# Substitutions in a minibinder against a ferric uptake regulation protein

A helical tyrosine, flanked by small hydrophobic surfaces and an acidic loop, marks the site studied here on the ferric uptake regulation protein from Methanomicrobia. All structures and binding effects below came from computational prediction rather than measurement.

Target sequence: MSNLQDSDPLIIKALRGKGYKATPQRIAIGQFVLHNHAHPTAQRIYSEVKKVYPTVSLATIYKTVQILKEVGLIQEFNLEKDQARFDPNMEPHAHLVCLQCKSINDCTDPMISEIVDRMSNEVDFSAGEWNFNIFGICSNCRRKKSICD

Starting binder, 92 residues: GFNIYEVIDKKIEKKFEKKLKKLVKKALKTGIPIKKALKKFKKYLIKHFKEESGVSDEEIKENSIDIARYARAFMALYMDKKGLDFKKEYNQ

Folding the sequences together gives this model.
């Protein structure tokens, strides 16, 4: 039986608000994603939750994360075709993505949301969901290349 | 809106795994790229949703991104379980 004192009541509320039972599997999925700032894929979530709940299905992973996204607890973004990543950081930020090692680092700056607001207002556009991804080479990978790996 | 994942249960995923096993095995034996096997698997999923789950063409279109994501993740997990390197095979 899961320890509901350590669980996030927001997960339970979100599931029940969308007509789903707050099963231990679904709560575990939510706990993993909401406390994971490494931008996990659905495959990573599945692999980790399966260690505790071997009967969990991939469809259950997607159902749960979709509910959490719909209620605004997480967001998703893509760095590769058809491979969603999930992010509990709902504050405006950018993702710095290394093309070599595939590391993803959050970068916050108030200017990010200001730019979105300014650009949207200039054309009378009501901005909804957005993400800000910058692709490059991280300092660790640049040092390896500079040392002639 | 309609959530494609609501029509998928564990019994149906076992069916999907059986079909995927055939597609991956054929691709590896014949040298067909894993990307093409994934395309065939996606077509199989769409056929299943329409014929077995009663999902409309409009609902398929609305869920096309989710279906593609599910198909890719399902294949990656299956190949990993079988000791196959999905990333290596997919990027060939």
């Amino acid at each position: 039986m899961s320890n509901l004192q350590d669980s996030d009541p927001l997960i339970i509320k979100a599931l029940r608000g969308k007509g789903y039972k707050a099963t231990p599997q679904r709560i575990a999925i939510g706990q993993f994603v909401l406390h994971n700032h490494a931008h996990p894929t659905a495959q990573r979530i599945y692999s980790e939750v399966k260690k505790v709940y071997p009967t969990v299905s991939l469809a259950t992973i997607y159902k749960t994360v979709q509910i959490l996204k719909e209620v605004g607890l997480i967001q998703e973004f893509n760095l590769e075709k058809d491979q969603a990543r999930f992010d509990p950081n709902m504050e405006p930020h950018a993702h710095l993505v290394c093309l070599q090692c595939k590391s993803i680092n959050d970068c916050t700056d108030p200017m990010i949301s200001e730019i979105v607001d300014r650009m949207s207002n200039e054309v009378d556009f009501s901005a909804g969901e957005w993400n800000f991804n910058i692709f490059g080479i991280c300092s660790n990978c640049r040092r390896k290349k500079s040392i002639c790996d | 809106g309609f959530n494609i994942y609501e029509v998928i249960d564990k019994k149906i995923e076992k069916k999907f795994e059986k079909k995927l096993k055939k597609l991956v095995k054929k691709a590896l034996k014949t040298g067909i790229p894993i990307k093409k096997a994934l395309k065939k698997f996606k077509k199989y999923l769409i056929k299943h949703f329409k014929e077995e789950s009663g999902v409309s063409d409009e609902e398929i279109k609305e869920n096309s991104i989710d279906i593609a994501r599910y198909a890719r993740a399902f294949m990656a997990l299956y190949m990993d379980k079988k000791g196959l390197d999905f990333k290596k095979e997919y990027n060939q």

In the starting model, binder helix 3 lay across target Y62 and L58 and reached the loop around D82. The binder's N-terminal loop and helix 1 met target Y20, A59, K63 and Q66. Each design was made from, and compared with, the best so far, called the incumbent.

## I8Y/A68N

The I8Y/A68N design ranked worse than the start. Binder I8 had rested against target A59, and A68 against D82. Both replacements were larger and more polar, which may have suited these close contacts poorly. The variant had no reliable pose to show which mattered.

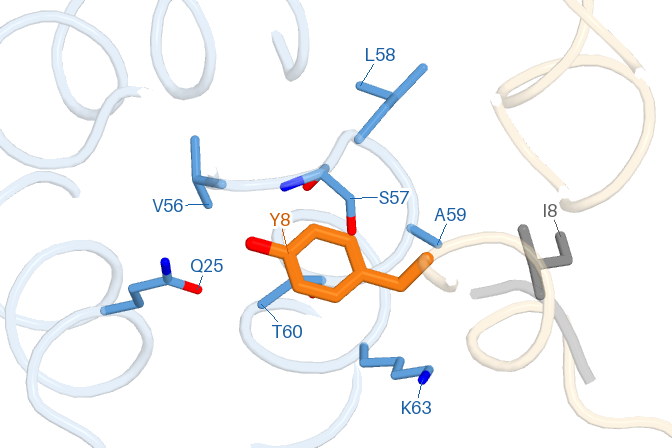
I8Y overlaid on the earlier pose near target A59, with the old side chain gray, the new one orange and target residues blue. Here and below, any dashes link polar atoms that lie close in one sampled model; a bond that most other predictions lack is treated as absent in the text.

## E13L/L77T

E13L/L77T was predicted to impair binding. Binder E13 had hydrogen-bonded to the backbone of target L58 and A59, which a leucine side chain cannot do. Threonine also offered less hydrophobic surface than L77 had laid against target Q43, Y46 and L58. No binding mode emerged with confidence.

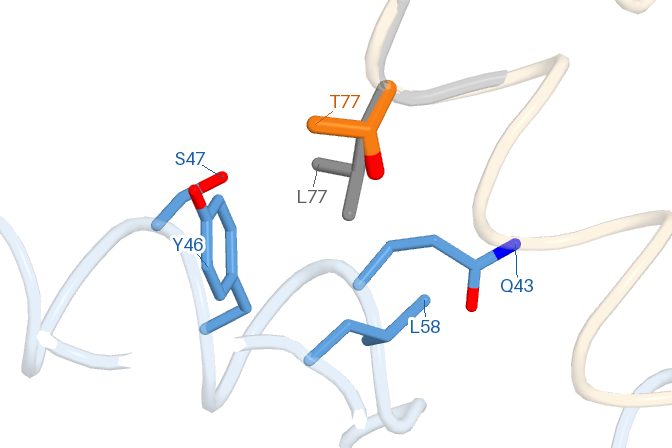
L77T, placed on the earlier pose, beside target Q43, Y46 and L58.

## K10L/E13I

K10L/E13I underperformed in silico. Binder K10 had only grazed target T55 and S57, so losing the backbone hydrogen bonds of E13 seemed the likelier cause, although the paired substitutions and an uncertain pose left this unproven.

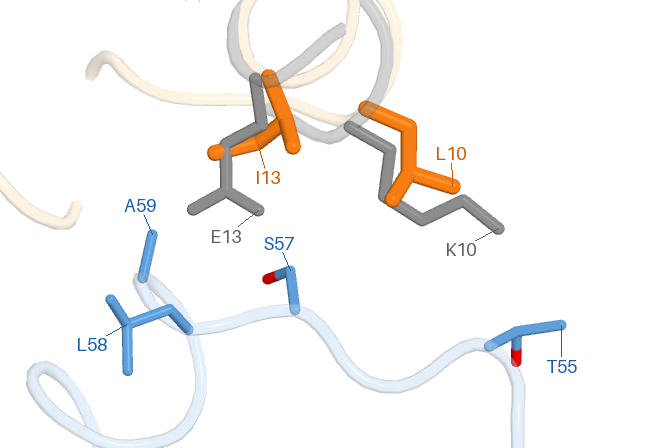
K10L/E13I superimposed on the earlier pose near target T55, S57, L58 and A59.

## A73V/L77T

By the score, A73V/L77T was inferior. Binder A73 had sat against target Q43 and Y62, where a branched valine may have been too bulky, and position 77 again lost its leucine. The complex could not be modelled dependably.

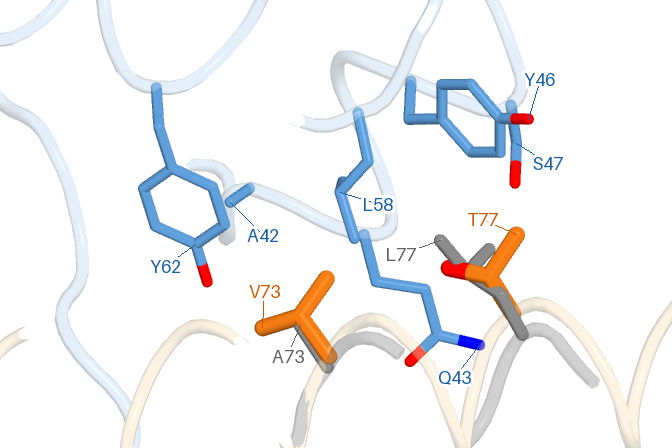
A73V/L77T with target Q43, Y46, L58 and Y62.

## K10E/F74N

K10E/F74N ranked worse. Besides reversing a charge near target T55 and S57, it replaced the binder ring that covered target L58 with a small amide, presumably a poor partner for leucine. Its placement was unresolved.

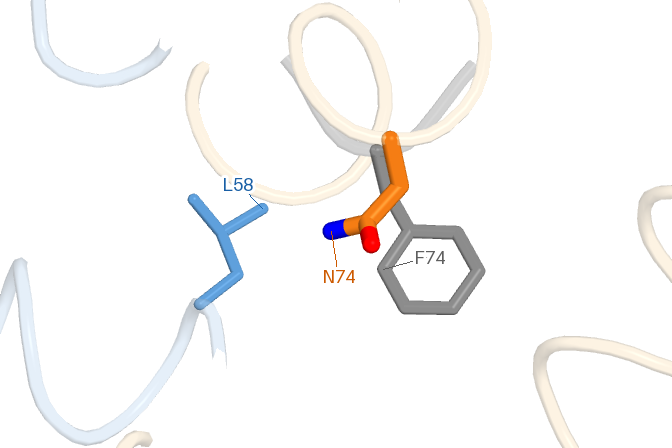
F74N laid onto the earlier pose next to target L58.

## R69T/A76I

Predicted binding suffered with R69T/A76I. Binder R69 had formed a salt bridge with target E76, hydrogen-bonded to N78 and packed against D82 and A84, a span probably beyond threonine. Binder A76 had only brushed target Q43. No trustworthy pose was found.

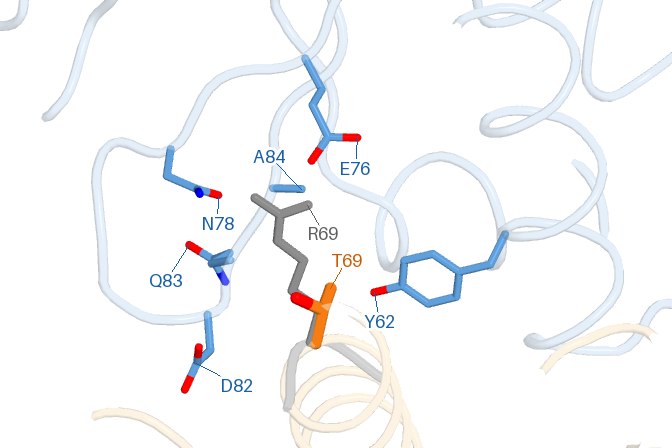
R69T on the earlier pose, among target Y62, E76, N78, D82 and A84.

## R69H

R69H outperformed the start in silico and became the incumbent. Binder H69 gave up the salt bridge to target E76 but kept the hydrogen bond to N78, the backbone-mediated bond with Y62 and the contacts with D82 and A84. It also packed against Y62, suggesting that a compact polar ring was worth more here than the charge pair.

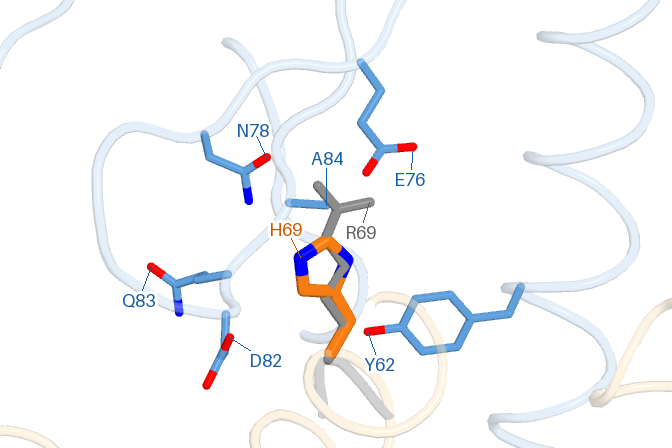
R69H among target Y62, E76, N78, D82 and A84.

## H69N/A76R

H69N/A76R ranked far worse than the new incumbent and lacked a credible pose. Asparagine could still form hydrogen bonds but had no ring to set against target Y62. Arginine simultaneously added bulk and positive charge near target Q43, so either substitution could have been responsible.

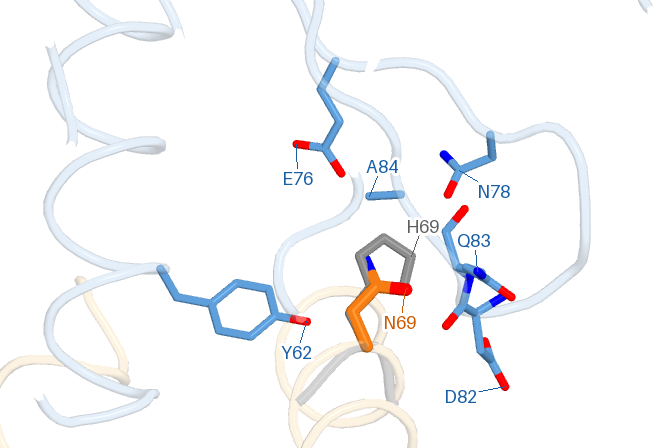
H69N with target Y62, N78, D82 and A84.

## Y5M/E6R

Y5M/E6R was predicted to impair binding severely. Binder Y5 had packed against target Y62 and K63, and E6 against K63. Losing the ring and placing a positive charge beside that lysine were both plausible costs, though the modelled arrangement was too uncertain to tell.

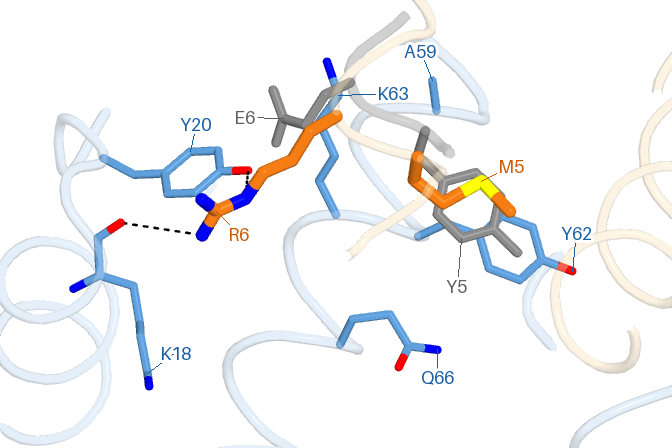
Y5M/E6R near target Y20, Y62 and K63.

## A73S/A76E

A73S/A76E was far superior by the score and was carried forward. Binder A73 had touched target Q43, L58 and Y62. Serine retained the L58 and Y62 contacts and added a hydrogen bond to Y62. The binder's new E76 hydrogen-bonded to target Q83, where alanine had merely skimmed Q43, while binder E6 lost its contact with target K63. The added polar bonds probably explained the gain, but neither substitution was tested alone.

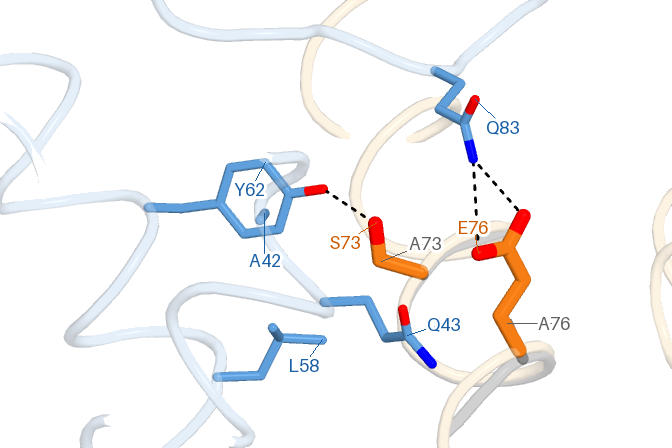
A73S/A76E with target Q43, L58, Y62 and Q83.

## K19E

K19E ranked about level with the incumbent and was not kept. Neither residue at this binder helix 1 position made lasting contact with the target, consistent with the charge reversal mattering little.

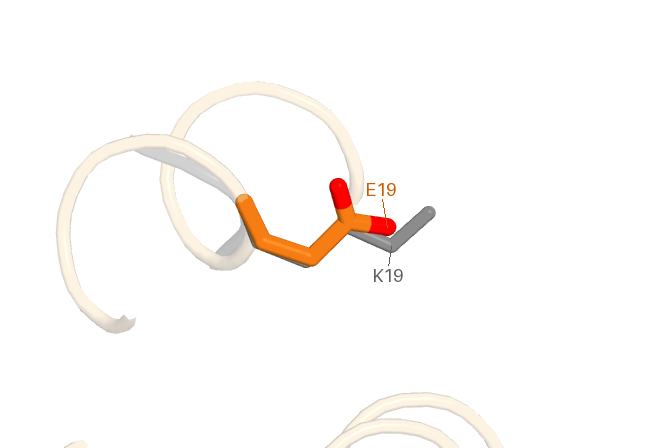
K19E, with no target residue close enough to draw.

## E6N/S73L

E6N/S73L underperformed badly in silico, leaving the pose undetermined. Binder E6 had hydrogen-bonded to and packed against target Y20. Leucine at binder position 73 removed the hydroxyl that bonded to target Y62 and, like valine earlier, may have crowded the space, although both came with a second substitution.

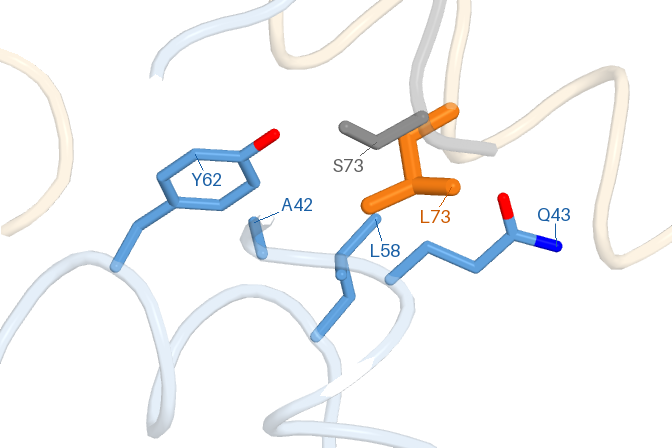
S73L beside target Q43, L58 and Y62.

## Y70Q/L77I

The Y70Q/L77I design ranked far worse. Binder Y70 had covered target L58, A59 and Y62, a surface that glutamine would probably fill less well. Isoleucine kept position 77 hydrophobic but shifted its branch point toward the backbone. No convincing complex was obtained.

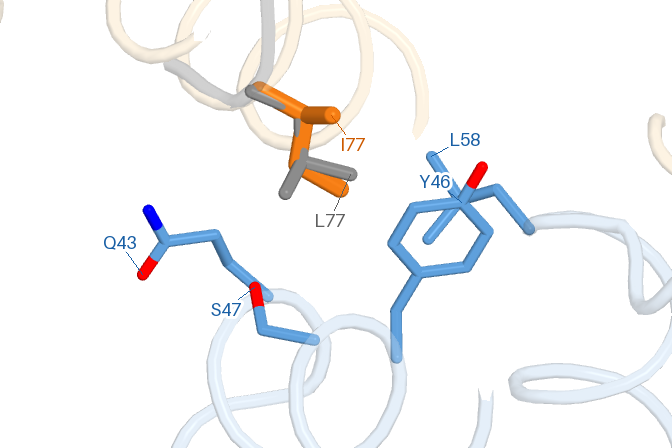
L77I overlaid on the earlier pose near target Q43, Y46 and L58.

## Y90R

Y90R left predicted binding essentially unchanged, and the incumbent stayed. Y90, in binder helix 4, had made no persistent target contact, whereas arginine formed a salt bridge with target E80. Such peripheral charge pairs may gain little over their interactions with water.

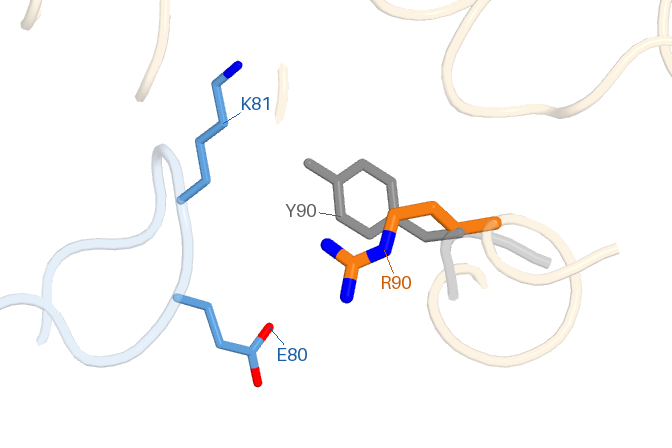
Y90R near target E80 and K81.

## N3S/Y5F

N3S/Y5F was predicted to improve binding and became the incumbent. Binder N3 had by then only fleeting contact with target Q66, whereas S3 hydrogen-bonded to it, as did binder D66. F5 kept the tyrosine's packing against target Y62 and K63 and also reached A59. The hydroxyl thus appeared dispensable, though the credit could not be divided between the substitutions.

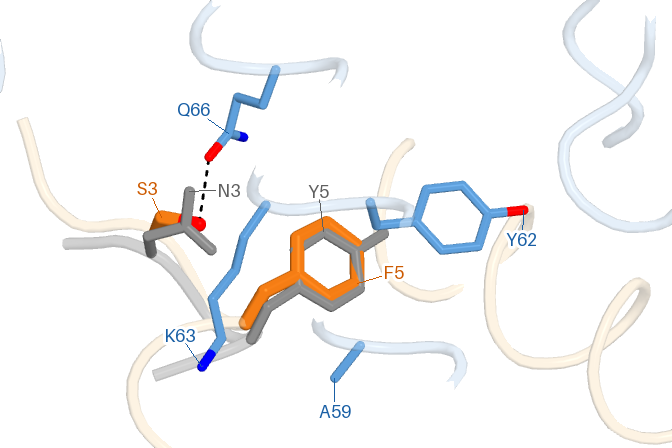
N3S/Y5F with target A59, Y62, K63 and Q66.

## K10M/E76P

By the score, K10M/E76P was far inferior, and it gave no reliable pose. In the incumbent, binder K10 hydrogen-bonded to the backbone of target V56 and lay against S57, despite the like charge of target K50 nearby. Binder E76 now bonded to target Q43. Neither replacement could make those side-chain hydrogen bonds, and proline probably disturbed helix 3.

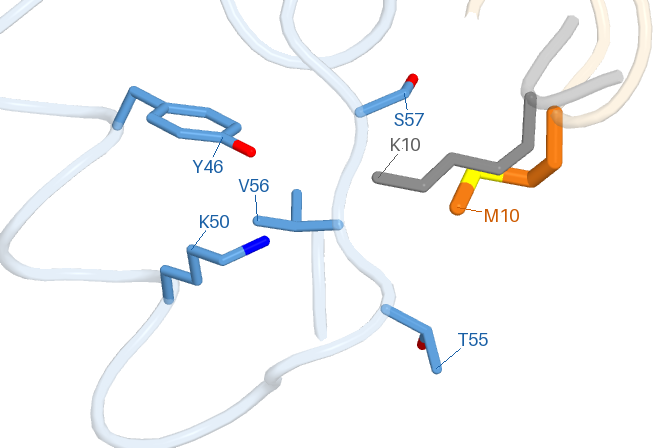
K10M placed on the earlier pose near target K50, V56 and S57.

## F5V/L77K

F5V/L77K underperformed by a wide margin in silico. Valine was probably too small to cover target A59, Y62 and K63 as binder F5 had, while lysine brought a charge to the patch formed by target Q43, Y46 and L58. Its position on the target remained uncertain.

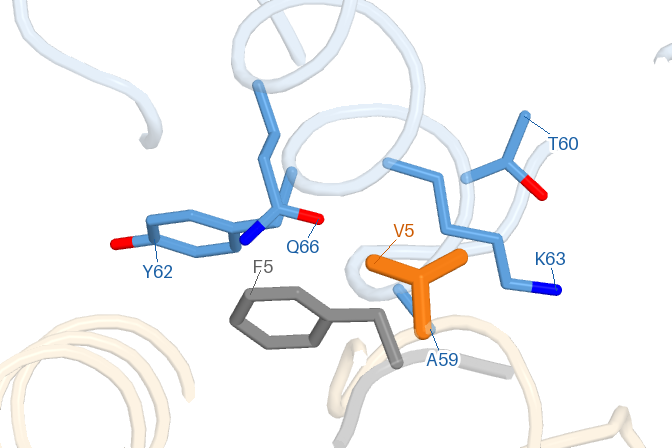
F5V superimposed on the earlier pose beside target A59, Y62 and K63.

## The resulting design

The best design carried N3S/Y5F/R69H/A73S/A76E. It ranked far better than the start, with a confidently predicted interface.

Final sequence: GFSIFEVIDKKIEKKFEKKLKKLVKKALKTGIPIKKALKKFKKYLIKHFKEESGVSDEEIKENSIDIAHYARSFMELYMDKKGLDFKKEYNQ

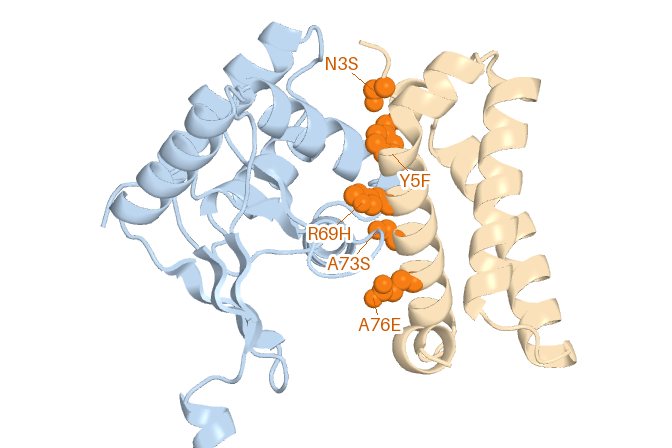
The final complex, with the target pale blue, the binder pale orange and side chains that differ from the start as orange spheres.

## What the predictions favor at this site

The predictions favored hydrophobic coverage of target L58, A59 and Y62 by binder F5, I8, Y70 and F74, with L77 extending it to Y46. Next to target Y62, they preferred histidine at binder position 69 and a small residue, best of all serine, at 73.

Polar side chains surrounded this core. Binder E13 engaged the backbone of target L58 and A59, and K10 that of V56. Binder S3 and D66 bonded to target Q66, binder E6 to target Y20, and binder E76 to target Q43. Binder R72, never varied, paired with target E80.

The models argued against removing the aromatic rings, putting bulk at 73, replacing E13 or L77, or inserting proline into helix 3, although these warnings all came from paired substitutions. Charge changes outside the core, at binder positions 19 and 90, brought no predicted benefit.